Side-chain substitutions in a minibinder against a stress-response A/B barrel protein

The target is a stress-response A/B barrel domain-containing protein from Verrucomicrobiota, modelled with this sequence: MIHNVYFWLKKEVTAEQRATFESELKLLPKISYLASGAVGKPAATEARPVTDHSFDYSLSLTFKTMAEHVFYQGDCPDHKRFVDKCKPLFEKVIVYDTEELA

The starting design is a minibinder of 91 residues: STEEDLEEIRRLAERLARRYDEDWGRPFRRAYEIRRALYEGRQSRGERRMEMEVADVMIQHLREKAREENDEELARLAELTARVLQRVRRQ

Modelled complex:
């Protein structure tokens, strides 16, 4: 199961707040029980009608089980820390949770 | 006994929550609440199975945190939680 998140930060976010967001976001892929994780920003790919470069940051976390995702969302201290520190900076967040196609 | 382990889990969770006050207090207290509820049989079969799987994830994560912090009380909490969960599984 892959948890994909795209963040748009508020326009008034300062350079210092942006640096804090980046440092906190980089901690999430290091969570011990993940199968894999990555963080990013819009890549310099060709602008096309189907390409959305408007987000500021991305997060991709792969969970081995639904229980890992339930723990991440409900009780994981690493996730709680991120939300507590970074949620005030969010303008918009979009989540695409996917399961492997059989 | 399970009751003695649950009481020690409660005390460790409170102490560790104060030690790691910004981020870890909820999962430490949740460990106690989940274990108490599982032990007392207050959940449906489906809820019980999911909660046990989530608790296994928590135990794994607590062991890793204990190793990273070199914190013997975190390690103790993880092992007590695992012990109580094993007893619940045998029921």
């Amino acid at each position: 199961m892959i948890h994909n998140v795209y963040f748009w930060l508020k326009k008034e976010v300062t350079a210092e707040q942006r640096a804090t967001f980046e440092s906190e976001l980089k901690l999430l892929p290091k969570i011990s029980y993940l199968a894999s994780g990555a963080v990013g920003k819009p890549a310099a790919t060709e602008a096309r009608p189907v390409t959305d470069h408007s987000f500021d940051y991305s997060l991709s976390l792969t969970f081995k089980t639904m229980a890992e995702h339930v723990f991440y969302q409900g009780d994981c201290p690493d996730h709680k820390r991120f939300v507590d520190k970074c949620k005030p900076l969010f303008e918009k967040v979009i989540v695409y949770d996917t399961e492997e196609l059989a | 006994s399970t009751e003695e382990d649950l009481e020690e889990i409660r005390r460790l969770a409170e102490r560790l929550a104060r030690r790691y006050d910004e981020d870890w207090g909820r999962p430490f207290r949740r460990a106690y609440e989940i274990r108490r509820a599982l032990y007392e049989g207050r959940q449906s079969r489906g809820e019980r199975r999911m909660e046990m799987e989530v608790a296994d994830v928590m135990i794994q994560h607590l062991r890793e945190k204990a190793r990273e912090e070199n914190d013997e009380e975190l390690a103790r909490l993880a092992e007590l939680t695992a012990r109580v969960l094993q007893r619940v599984r045998r029921q």

The site is mostly helical and runs from target Met66 to Asp84, with Ser32 and Tyr33 on a neighbouring loop. Helix 3 of the binder lays Met50, Val54, Val57, Met58 and His61 across a largely nonpolar patch formed by target Tyr33, Ala67, Val70 and Phe71. From helix 2, binder Asp23, Trp24 and Pro27 gather around target Pro77, while binder Arg30 pairs with target Asp75.

All structures and binding outcomes here are computed, and none has been tested by experiment. Each variant makes one substitution in the running best, which at first is the starting design.

The Glu22→Asn variant should bind the target about as well as the running best. Neither side chain keeps up a contact with the target from this position on helix 2, so removing the charge has little to act on. Glu22 stays.

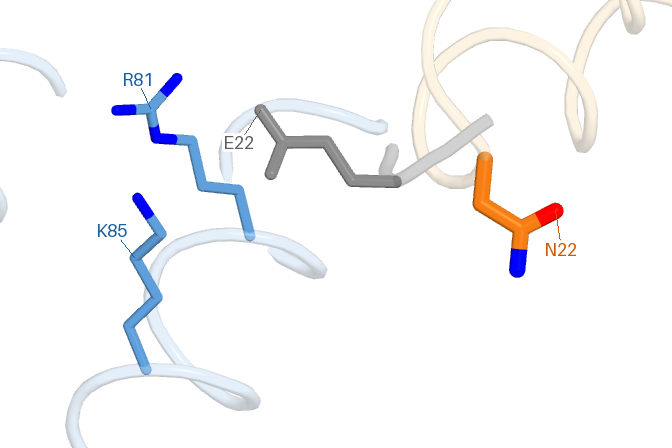
Binder Glu22→Asn, with the old side chain in gray, the new one in orange, and target Arg81 and Lys85 in blue. The close-ups each come from a single predicted structure, whose polar contacts are dashed; some don't hold up in repeat predictions, and the text doesn't count them.

Glu22→Tyr is expected to leave binding much as it is. Unlike the glutamate, tyrosine reaches the target, resting against Pro77 and Arg81 and hydrogen bonding to the latter. The contacts do not explain why this brings no gain, and the substitution is not kept.

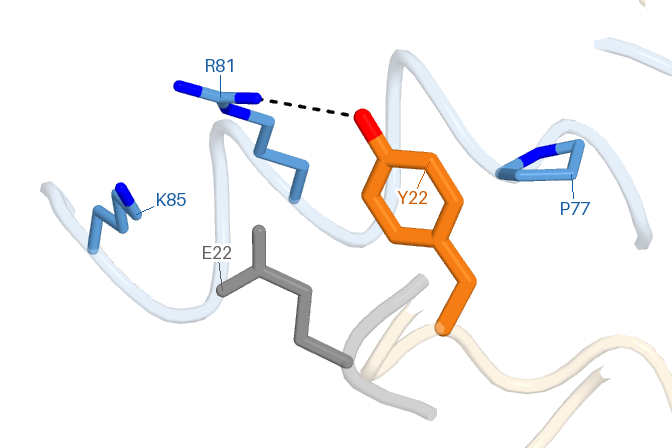
Binder Glu22→Tyr with target Pro77, Arg81 and Lys85.

Modelled in complex with the target, the Val54→Ile variant seems no different as a binder. Both residues sit on helix 3 against target Ala67, Val70 and Phe71, so the extra carbon finds no new partner. Elsewhere, binder Arg26 comes to touch target Lys80. The valine is retained.

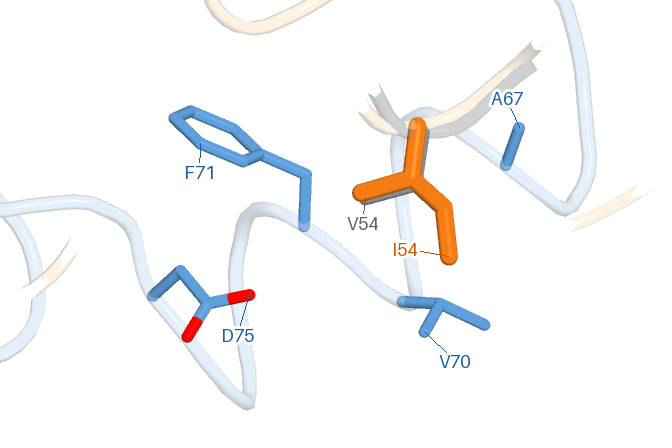
Binder Val54→Ile with target Ala67, Val70, Phe71 and Asp75.

With Val57→Ile, the predicted grip on the target is looser than before. This helix 3 position lies among target Tyr33, Ala67, Glu68 and Phe71 with either side chain. Elsewhere, binder Gln60 loses target Tyr33, binder Asp23 meets target Arg81, and binder Arg26 presses near the like charge of target Lys80. Valine may already fill the available space, so that a larger residue disturbs the fit. The starting design remains the running best.

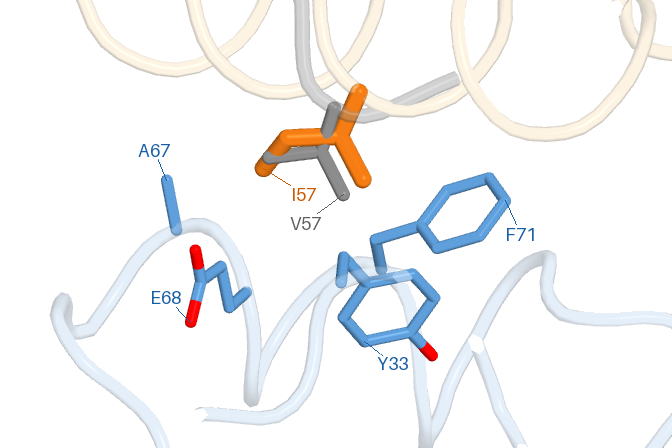
Binder Val57→Ile with target Tyr33, Ala67, Glu68 and Phe71.

The binder with Asp23→Tyr is predicted to outbind the running best by a wide margin. On helix 2, the short aspartate touches only target Pro77, whereas tyrosine extends along Pro77, Lys80, Arg81 and Asp84. Binder His61 also gains contact with target Pro77, although binder Glu22 now lies near the like charge of target Asp84. Lysine and arginine have long hydrocarbon stems, and these, together with the proline ring, probably offer a good bed for an aromatic side chain. This variant becomes the running best.

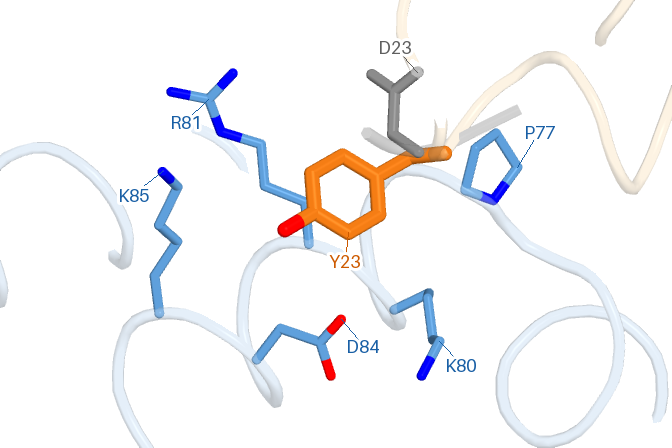
Binder Asp23→Tyr with target Pro77, Lys80, Arg81, Asp84 and Lys85.

For Glu64→Asp, computed affinity shows no real departure from the running best. The shorter acid on helix 3 keeps the contact with target Ser32 and adds a hydrogen bond to it, while binder Gln60 loses target Tyr33. These changes may offset each other, or both may be minor. Glu64 stays.

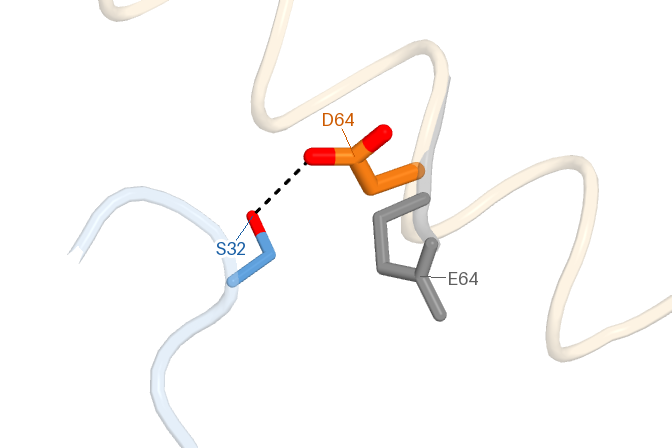
Binder Glu64→Asp with target Ser32.

The Val57→Ile variant, now made with Tyr23 in place, should bind less tightly than the running best. Isoleucine again shares valine's target neighbours, and binder Gln60 again parts from target Tyr33. A new salt bridge between binder Asp21 and target Arg81 does not rescue it. Seeing the same result in both backgrounds suggests a local problem of fit, and valine is kept.

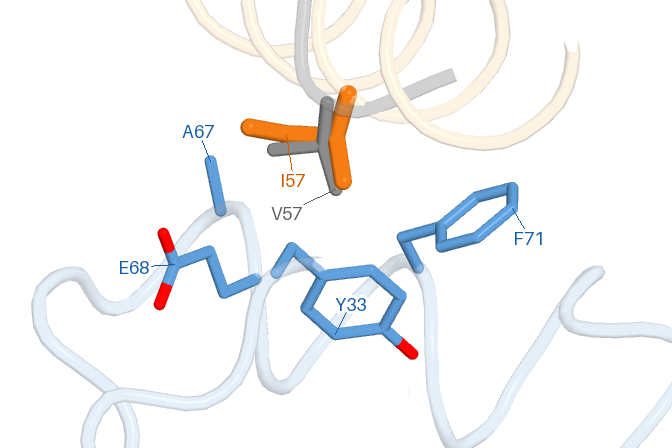
Binder Val57→Ile with target Tyr33, Ala67, Glu68 and Phe71.

Tyr23→Arg is expected to weaken binding greatly. Arginine still lies along target Pro77, Lys80 and Arg81, and it forms a salt bridge with Asp84, but it brings its positive charge close to target Arg81. Binder His61 loses target Pro77, while binder Glu22 is no longer near target Asp84. Repulsion and the loss of the flat ring plausibly outweigh the new ion pair. Tyr23 stays.

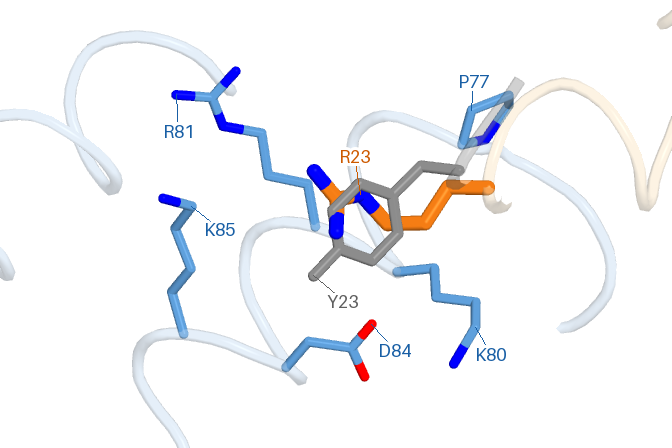
Binder Tyr23→Arg with target Pro77, Lys80, Arg81, Asp84 and Lys85.

In the modelled complex, the Tyr23→Phe variant appears to be a weaker binder. Phenylalanine touches the same target residues as tyrosine, namely Pro77, Lys80, Arg81 and Asp84, so the contacts alone do not account for the decline. The residues differ only by a hydroxyl, which suggests that a polar tip suits these charged surroundings. Tyrosine is retained.

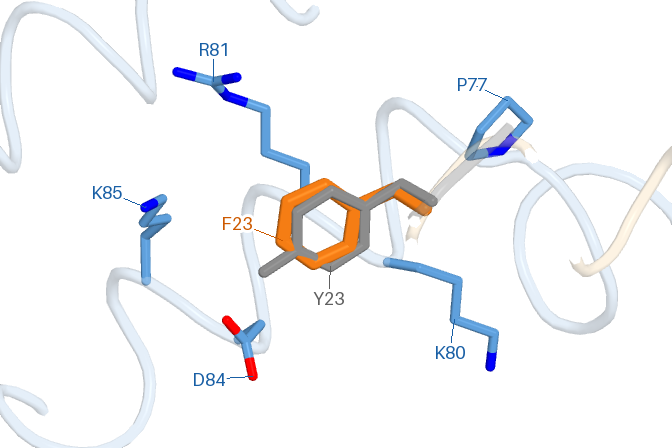
Binder Tyr23→Phe with target Pro77, Lys80, Arg81, Asp84 and Lys85.

Met58→His loosens the binder's predicted hold on the target. Both side chains reach from helix 3 to target Phe71. Methionine is flexible and nonpolar, and it may mould to that ring better than the stiffer, more polar histidine. Met58 stays.

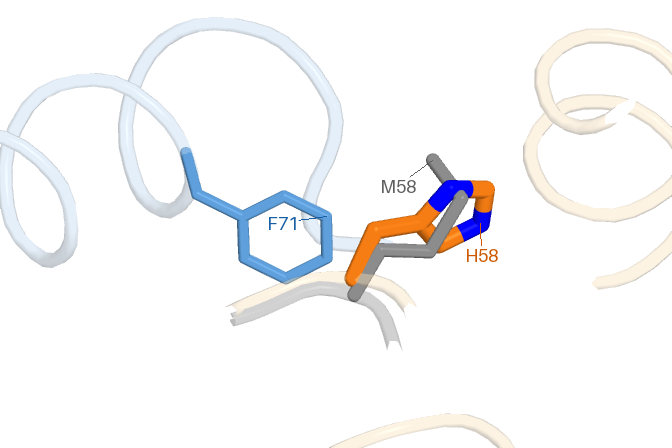
Binder Met58→His with target Phe71.

The binder with Val57→Phe is predicted to fall far short of the running best. The ring keeps valine's contacts with target Tyr33, Glu68 and Phe71 but loses Ala67. Losses also spread along helix 3: binder Val54 leaves target Phe71, binder Gln60 leaves target Tyr33, and binder His61 gives up its hydrogen bond to target Ser32. Together with the isoleucine results, this points to a tight space where more bulk costs more. The substitution is dropped.

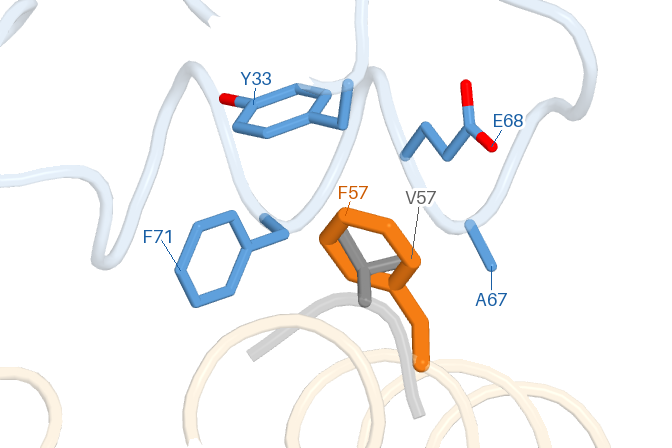
Binder Val57→Phe with target Tyr33, Ala67, Glu68 and Phe71.

For Pro27→Leu, computed affinity improves on the running best. Proline touches only target Pro77, while leucine also reaches Phe71 and Asp75, linking helix 2 to the nonpolar patch under helix 3. Binder Tyr23 now hydrogen bonds to target Asp84 as well. The added packing probably helps, and so may restoring the backbone NH that proline lacks within a helix, but this variant cannot separate those effects. Leu27 joins Tyr23 in the running best.

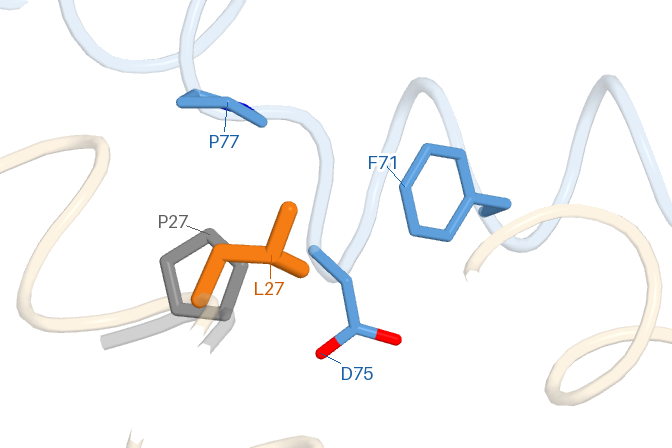
Binder Pro27→Leu with target Phe71, Asp75 and Pro77.

The Asp21→Asn variant should bind about as tightly as the running best. The aspartate, in a binder loop, only grazes target Arg81, and asparagine makes no lasting contact. The charge seems to contribute little here, and the design keeps Asp21.

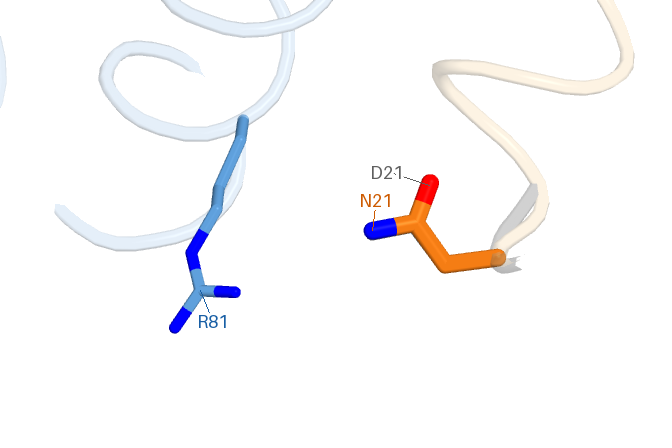
Binder Asp21→Asn with target Arg81.

Val54→Ala is expected to make little difference to binding. Alanine only brushes target Ala67, Val70 and Phe71, where valine sits against them. Since isoleucine is also tolerated, this packing appears to matter less than the structure would suggest. Val54 stays.

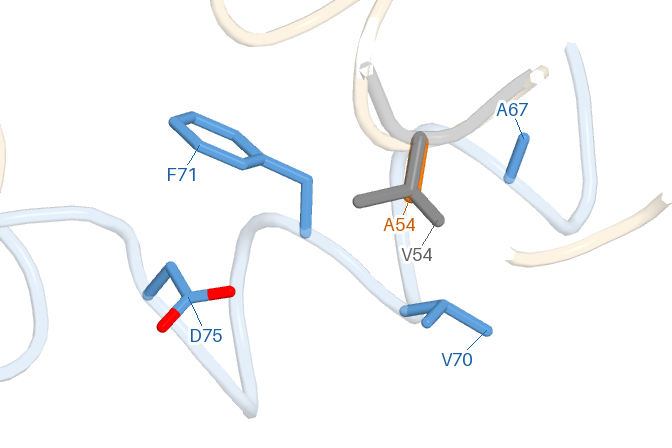
Binder Val54→Ala with target Ala67, Val70, Phe71 and Asp75.

Modelled with the target, the Asp21→Gly variant looks neither stronger nor weaker. The faint contact with target Arg81 disappears, as it does with asparagine. Elsewhere, binder Arg26 gains a hydrogen bond to the backbone of target Gly74, and binder Met50 loses target Met66. The glycine is not carried forward.

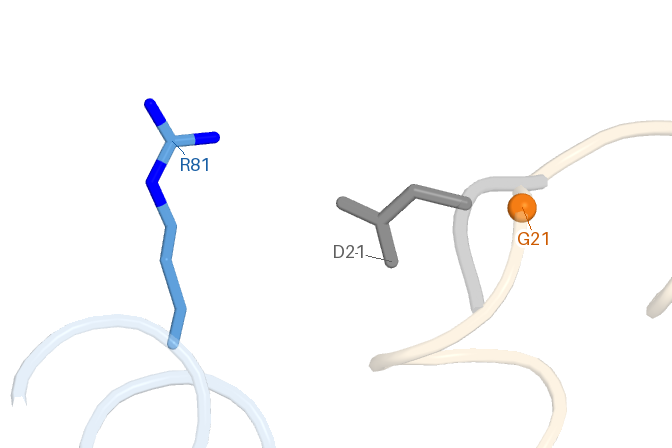
Binder Asp21→Gly with target Arg81.

With Glu64→Gln, the predicted grip is about what it was before. The amide rests against target Ser32 just as the acid does, which suggests that this contact needs no negative charge. The running best is unchanged.

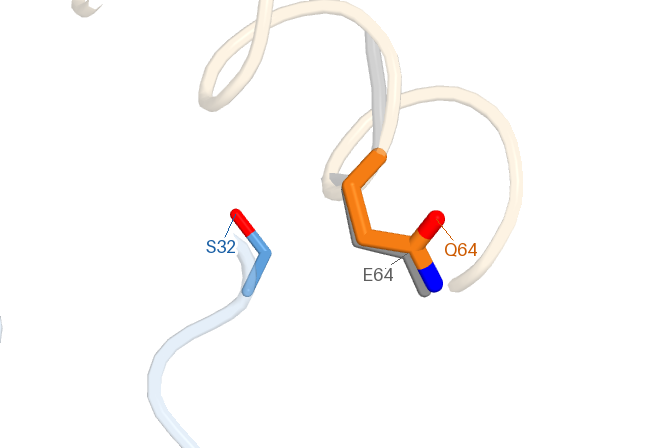
Binder Glu64→Gln with target Ser32.

The binder with Arg30→Lys is predicted to match the running best. Lysine preserves the salt bridge from helix 2 to target Asp75 but lacks arginine's packing against that residue. Either positive side chain seems to serve, and Arg30 stays.

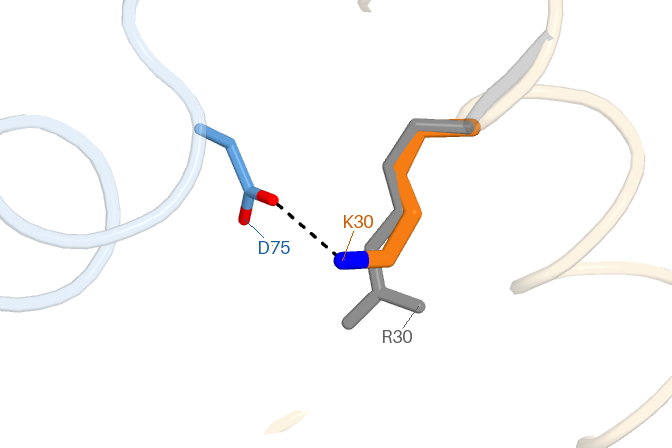
Binder Arg30→Lys with target Asp75.

For Glu64→Asp, now made alongside both Tyr23 and Leu27, computed affinity stays level with the running best. Aspartate again adds a hydrogen bond to the existing contact with target Ser32, and this time binder Met50 loses target Met66. A hydrogen bond at the edge of a site competes with water, which may be why it gains so little. Glu64 is retained.

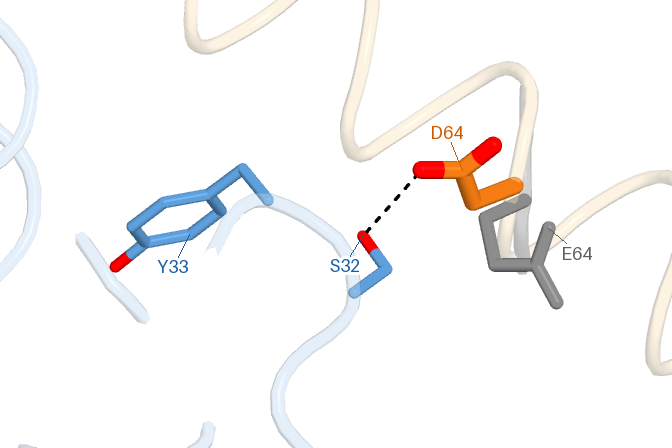
Binder Glu64→Asp with target Ser32 and Tyr33.

The best design overall carries Asp23→Tyr and Pro27→Leu. Its interface is modelled with confidence, and it is predicted to bind far better than the starting design.

Its sequence is: STEEDLEEIRRLAERLARRYDEYWGRLFRRAYEIRRALYEGRQSRGERRMEMEVADVMIQHLREKAREENDEELARLAELTARVLQRVRRQ

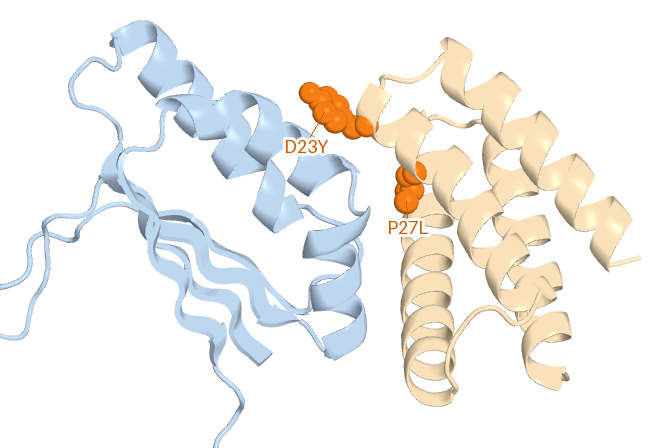
The whole final complex, with the target in pale blue, the binder in pale orange, and the side chains from Asp23→Tyr and Pro27→Leu as orange spheres.

Against this target, the predictions favor a binder whose helix 2 covers the surface around target Pro77. Binder position 23 does best with tyrosine, which lies along target Lys80 and Arg81 and can hydrogen bond to Asp84. Binder position 27 does better with leucine, which reaches target Phe71, than with proline. On helix 3, they favor a compact valine at 57 and a flexible, nonpolar methionine at 58. Binder Trp24, Met50 and His61 also line the interface, the histidine hydrogen bonding to target Ser32 and Asp78, but no variant tests them.

The predictions leave more freedom at binder positions 21, 22, 54 and 64, and accept either arginine or lysine at 30, opposite target Asp75. They argue against extra bulk at binder position 57, histidine at 58, and replacing the tyrosine at 23 with phenylalanine or, above all, with aspartate or arginine.